Design review of a minibinder against a Bacillota 4Fe-4S binding domain protein

The target is a 4Fe-4S binding domain protein from Bacillota, and the sequence used may represent one domain of it. The site spans several strands, a neighbouring helix and the surrounding loops.

Target sequence: MGQYFNVKKNFGFGCMRLPLKGKDIDYENFSKMVDVFLENGFNYFDTAHGYMDGKSELALKKCLTTRYPRDQYVLTDKLSTHHFNRQEEIRPLLESQLQACGVEYFDFYLMHAQDKNIFDD

Starting binder, 81 residues: MRRYTVEVAALDGSAPLRVEARARDPVDLARRIVRYLERHGYPVADASVTRFPGDPDDFVLVLNGPDGALPPVIDSIRIDD

Structure prediction before any mutation:
């Protein structure tokens, strides 16, 4: 049985709405949130290329992936269908997302749904 | 229907909460958890479920609080059969 269940406690940090300081991401506060989250035994982080106009992925580089060893967290990123038109565009998108997040691989790389919020019913 | 026991803790030091629910699947469970959290003063801005193939019990609940706040954390999810 696979252990992509190195996800601890079945709960993930969503990076769609990071804390702000004025119009910029509050990197100091986000770094503290990352520290608290990991210290409490969680390790799953979830982002997407469209989150905060690409700033979510860059904030993860600054606040998580350059500060912790790669084996201490599980990182999911997502492929969005409105960011490409042809299949050959997928690999350059993936490579740009890896660079933005500062990692060599994602533990999961998922198709991002356009209906994203369970509150929209 | 599956029976779930969910323990919720807040990173701000609030007392933990325990939720027992019957739900059809993890998405239905997530909706019930969000309703419960909101009734108990823990607003949730966005919620999603990531499900992994091959095992229906294999999922991650991802939550966002409003304005960059963390929602209460889900400390454990146990399926009681």
């Amino acid at each position: 049985m696979g252990q992509y269940f190195n996800v601890k406690k079945n709960f993930g940090f969503g990076c769609m709405r990071l804390p702000l300081k004025g119009k910029d991401i509050d990197y100091e506060n986000f770094s503290k949130m990352v520290d608290v989250f990991l210290e409490n035994g969680f390790n799953y982080f979830d982002t997407a290329h469209g989150y905060m106009d690409g700033k979510s992925e860059l904030a993860l580089k600054k606040c998580l992936t350059t500060r912790y060893p790669r084996d201490q967290y599980v990182l999911t990123d997502k492929l969005s269908t409105h960011h490409f038109n042809r299949q050959e565009e997928i690999r350059p998108l993936l490579e740009s997302q890896l660079q933005a997040c500062g990692v060599e691989y994602f533990d999961f790389y998922l198709m991002h749904a356009q209906d994203k919020n369970i509150f929209d019913d | 229907m599956r029976r779930y026991t969910v323990e919720v803790a807040a990173l701000d030091g609030s007392a933990p909460l325990r939720v027992e629910a019957r739900a059809r699947d993890p998405v239905d469970l997530a909706r019930r958890i969000v309703r419960y959290l909101e009734r108990h003063g823990y607003p949730v801005a966005d919620a999603s479920v990531t499900r992994f193939p091959g095992d229906p019990d294999d999922f991650v609940l991802v939550l966002n609080g409003p304005d960059g706040a963390l929602p209460p954390v889900i400390d454990s999810i146990r399926i009681d059969d």

All structures and binding effects described here are predicted by computation, and none has been measured.

In the starting model, the binder's fourth strand runs alongside target Asn10 to Gly14, while its third strand and first helix reach toward the target's C-terminal loop. Each mutant is made from the best design so far, called the parent, and compared with it. Mutations are always in the binder.

1. Glu38 to Arg with Leu61 to Ala is predicted to be damaging. In the parent, Glu38 in the first helix has no stable target contact, while Leu61 in the fourth strand forms backbone hydrogen bonds with target Asn10 and Gly12. The mutant cannot be placed reliably on the target. Alanine may support that strand poorly, but either mutation could be responsible.

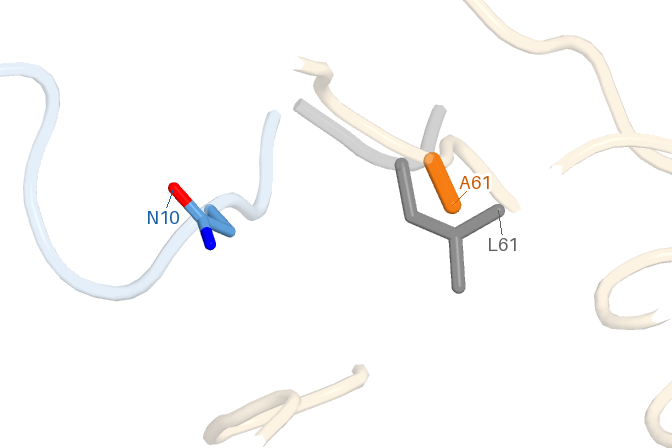
Leu61 to Ala near target Asn10, with the old side chain gray, the new one orange and the target blue. Throughout, dashed lines are the polar contacts of just the one model drawn; some don't hold up in repeat predictions, and the text doesn't count them.

2. Val44 to Ile with Asp55 to Asn is predicted to be tolerated, and the parent stays. Both positions lie in loops. Ile44 loses a marginal contact with target Phe119, and residue 55 has no lasting partner in either form, so these conservative changes probably have little to disturb.

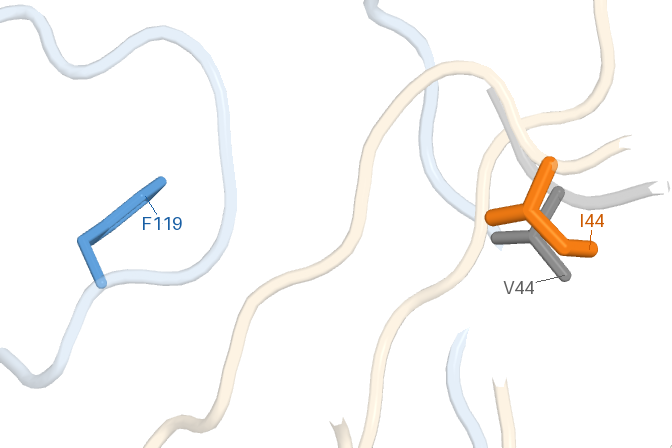
Val44 to Ile, with target Phe119.

3. Arg31 to Gly with Asp55 to Tyr leaves predicted binding about the same and is not kept. The first helix loses its salt bridge to target Asp121, and Gly31 only grazes target Phe119. Meanwhile, Tyr55 settles against target Tyr4. Either the salt bridge matters little or new contacts offset its loss.

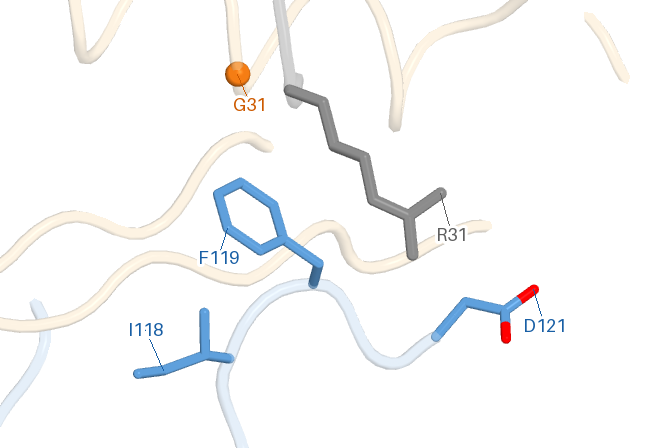
Arg31 to Gly, with target Ile118, Phe119 and Asp121.

4. With Val60 to Trp and Asp75 to Tyr, the mutant is predicted to bind more weakly. Val60 in the fourth strand fits among target Asn10, Phe11 and Tyr44, and Asp75 in the fifth forms a salt bridge with target Lys9. No dependable model of the new complex emerges. Crowding by tryptophan is plausible, although its effect cannot be separated from the tyrosine's.

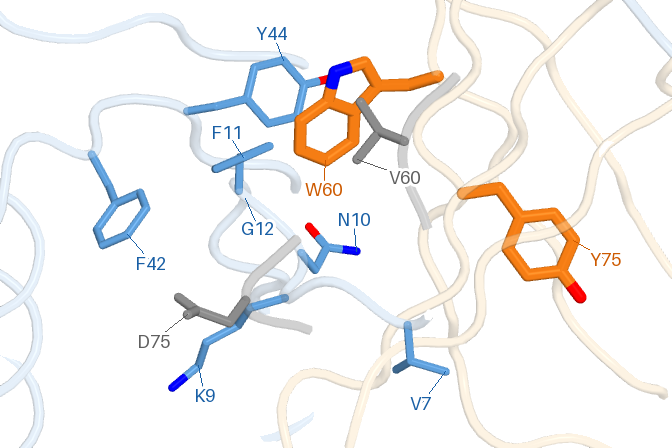
Val60 to Trp and Asp75 to Tyr, with target residues including Lys9, Asn10, Phe11 and Tyr44.

5. Leu61 to Phe is predicted to be neutral and is not adopted. The hydrogen bonds to target Asn10 and Gly12 persist. They belong to the backbone, so another large hydrophobic residue suited to a strand can apparently maintain them.

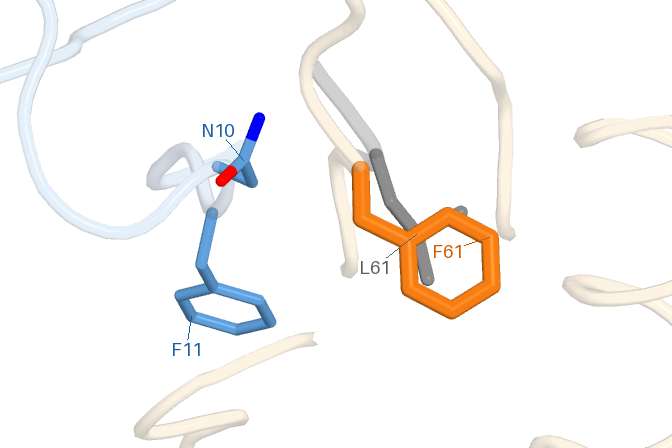
Leu61 to Phe beside target Asn10 and Phe11.

6. Asn64 to Pro is predicted to weaken binding. Asn64 in the fourth strand rests against target Gly14, whereas the mutant's placement is uncertain. Proline restricts the backbone and lacks an amide hydrogen, so it probably disrupts strand pairing.

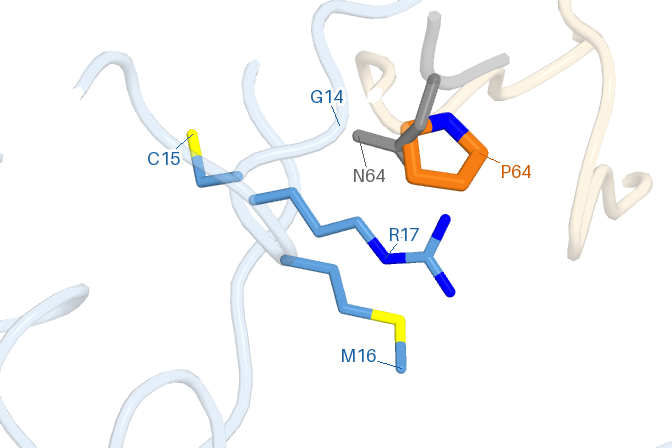
Asn64 to Pro, with target Gly14 to Arg17.

7. The Val73 to Leu mutant is predicted to bind more tightly. This loop residue keeps its contacts with target Phe11 and Phe42 and now reaches Phe37 and Asn40 on the target helix. The longer side chain likely fills a largely aromatic pocket better. Binder Val62 also gains contact with target Tyr44, though it does so in the neutral mutants 2 and 5 as well. This mutant becomes the parent.

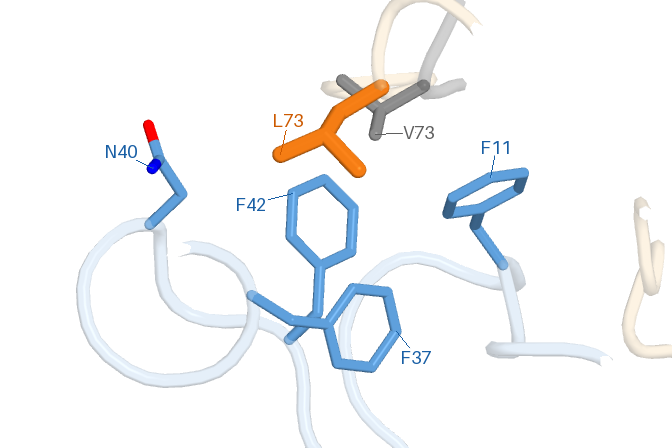
Val73 to Leu among target Phe11, Phe37, Asn40 and Phe42.

8. Weaker binding is predicted for Leu11 to Phe with Asp67 to Glu, both in loops. Binder residue 11 loses its light contacts with target Val36 and Asn40, while residue 67 shifts from brushing target Pro19 to lying against Leu20. The ring may fit poorly beside the target helix, but these small contact changes do not clearly explain the result.

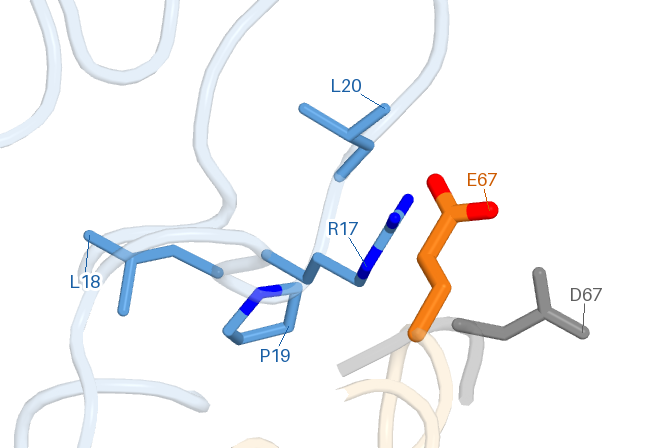
Asp67 to Glu, with target Arg17 to Leu20.

9. Leu63 to Glu is predicted to be severely damaging. Leu63 lies against target Phe11 while its backbone pairs with target Gly12 and Gly14. The mutant has no reliable bound arrangement. A likely cause is the cost of burying a charge beside an aromatic ring in the middle of the paired strands.

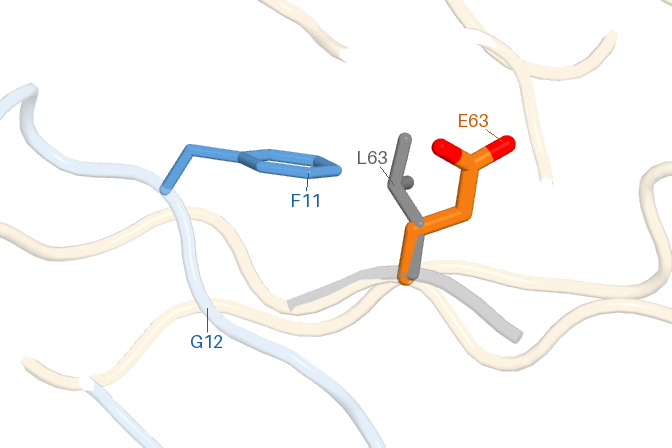
Leu63 to Glu beside target Phe11 and Gly12.

10. Thr50 to Val with Asn64 to Ala is predicted to be advantageous. Local contacts hardly change: residue 50 in the third strand still skims target Tyr44, Asp46, Leu110 and Asp115, and residue 64 still meets target Gly14. Elsewhere, binder Ala45 gains a backbone hydrogen bond to target Arg17, and binder Ser48 and Pro71 reach target Asn117 and Phe13 respectively, although Leu73 loses target Phe11. The less polar side chains may help the strands settle, but neither earns the credit alone. Both are carried forward.

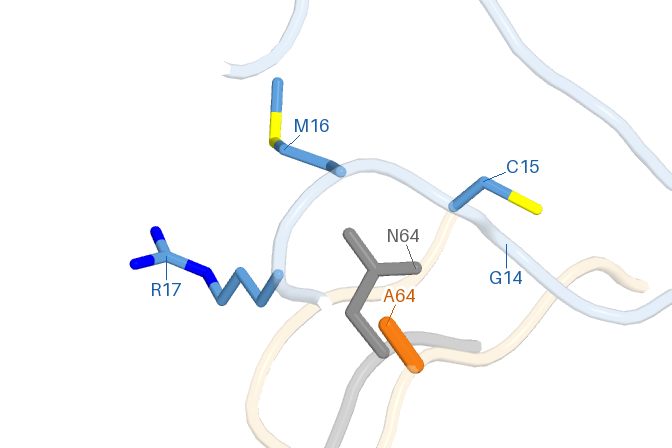
Asn64 to Ala, with target Gly14 to Arg17.

11. With Phe52 to Trp and Phe59 to Met, both in loops, the mutant is predicted to bind far more weakly. Trp52 retains target Tyr4 and Phe108, while Met59 keeps the backbone hydrogen bond to target Asn10 but loses target Met1. The binder's first helix also loses contacts with target Lys116 and Ile118, suggesting a wider shift that either mutation could cause.

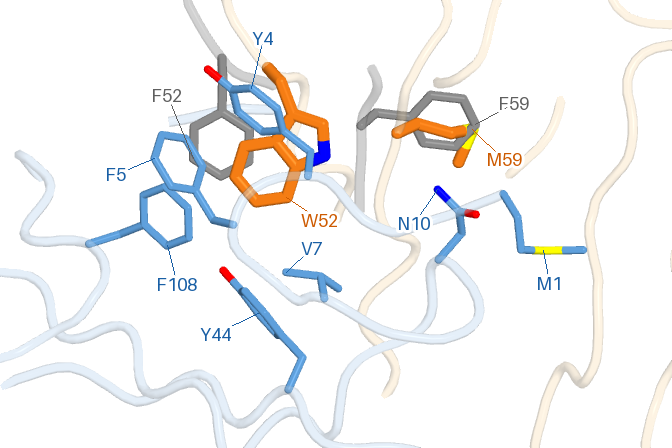
Phe52 to Trp and Phe59 to Met, with target residues including Met1, Tyr4, Asn10 and Phe108.

12. Pro53 to Gly is predicted to be damaging. Neither residue holds a stable contact with the target. Binder Phe52 gains target Tyr44, but binder Phe59 and Ile79 lose target Met1. Replacing rigid proline with flexible glycine may loosen the loop and its hold on the target's N-terminus.

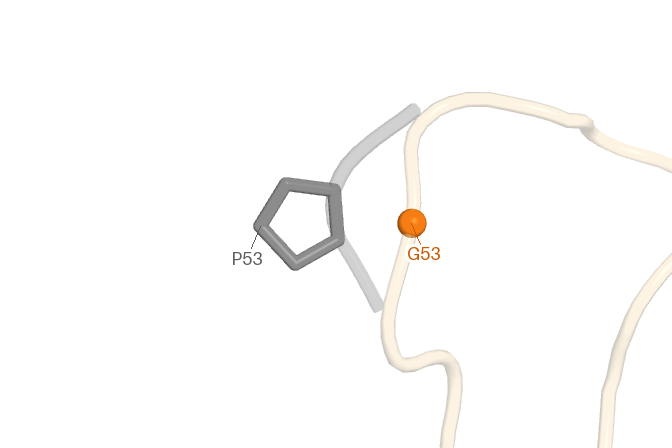
Pro53 to Gly, with no target residue near enough to draw.

13. Much weaker binding is predicted for Arg51 to Leu with Leu70 to Ile, both in loops. Residue 51 gives up a faint contact with target Gln114, and residue 70 loses the hydrophobic patch of target Phe13, Met33 and Val36. Contacts from the first helix to target Lys116 and Ile118 also go. Isoleucine branches nearer the backbone and may fit the patch badly, though it is not tested alone.

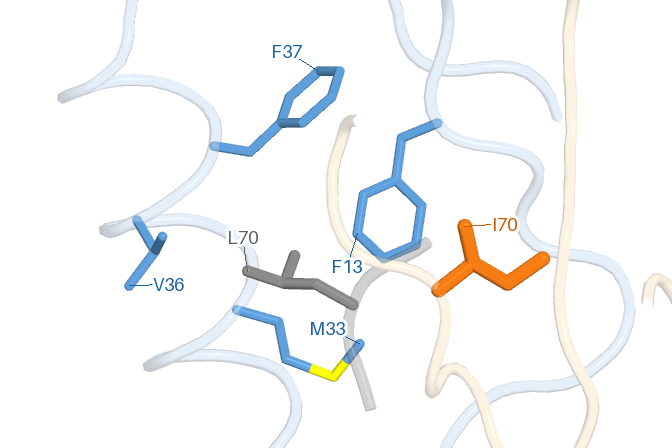
Leu70 to Ile, with target Phe13, Met33, Val36 and Phe37.

14. Phe52 to Met with Leu63 to Val is predicted to weaken binding. Met52 keeps target Phe108 but loses Tyr4, while Val63 preserves the strand pairing and the contact with target Phe11. Losing the aromatic ring may matter, but so may valine's smaller volume or the contacts that rearrange elsewhere.

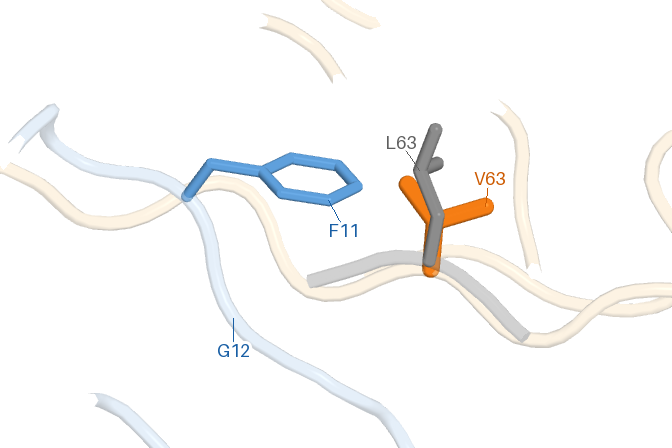
Leu63 to Val beside target Phe11 and Gly12.

15. The Leu70 to Phe mutant is predicted to bind far more weakly. The ring keeps target Phe13, Met33 and Val36 and adds Phe37. Despite some other gains, binder Val34 loses target Ile118, Ala47 loses target Phe119, and Ala45 loses its hydrogen bond to target Arg17. Extra bulk here may displace the other side of the interface.

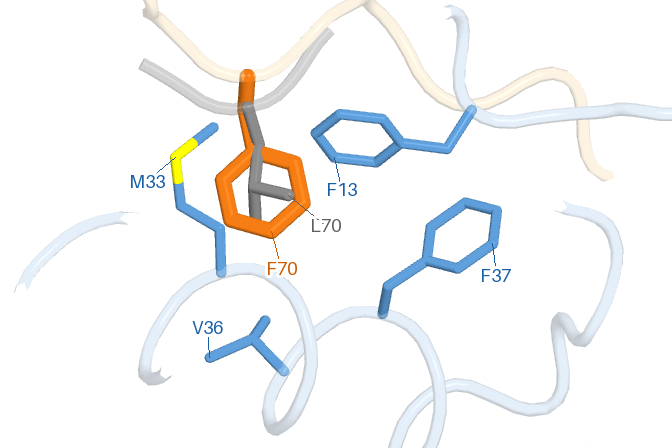
Leu70 to Phe, with target Phe13, Met33, Val36 and Phe37.

16. Pro53 to Gly with Asp75 to Ser is predicted to be strongly advantageous. The backbones of binder Phe52 and Gly53 now hydrogen-bond to target Tyr4, and Phe52 gains target Tyr44 and Leu110. Ser75 gives up the salt bridge and only grazes target Lys9 and Phe42, while binder Phe59 loses its hydrogen bond to target Asn10. Since Gly53 alone is unfavorable in the same parent, Ser75 makes the difference in this pairing, perhaps by freeing the binder so the flexible loop can settle. Ser75 alone is untested. Both mutations are kept.

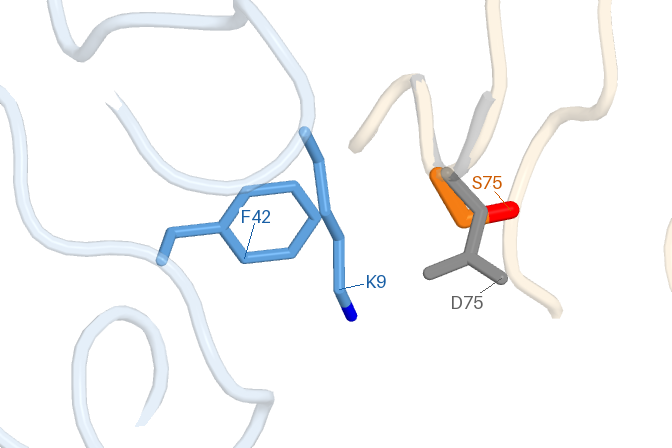
Asp75 to Ser, with target Lys9 and Phe42.

Mutant 16 is the best design overall and is predicted to bind far more tightly than the start. It carries Thr50 to Val, Pro53 to Gly, Asn64 to Ala, Val73 to Leu and Asp75 to Ser, and its interface is modelled with confidence.

Final sequence: MRRYTVEVAALDGSAPLRVEARARDPVDLARRIVRYLERHGYPVADASVVRFGGDPDDFVLVLAGPDGALPPLISSIRIDD

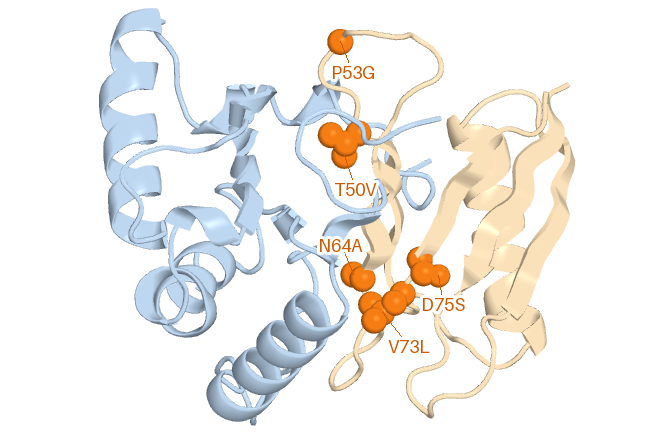
The final complex, with the target pale blue, the binder pale orange and the side chains that differ from the start as orange spheres.

The predictions favor a binder strand that pairs through residues 61 and 63 with target Asn10, Gly12 and Gly14. That strand does best with valine at 60, leucine or phenylalanine at 61, and leucine at 63 against target Phe11. Small Ala64 is favored together with Val50. Against the target helix, leucine is preferred at both 70 and 73. Binder Phe52 suits the aromatic patch around target Tyr4, Tyr44 and Phe108, especially with Gly53 and Ser75 together.

The models argue against a negative charge at 63, proline at 64, phenylalanine at 70 and Gly53 without Ser75. Paired mutations also cast doubt on tryptophan at 60, isoleucine at 70 and replacing Phe52. The salt bridges from binder residues 31 and 75 appear dispensable in the combinations tried. Contacts from the first helix and third strand to target Lys116 through Phe119 look worth protecting, since losses there accompany several of the largest predicted drops in binding.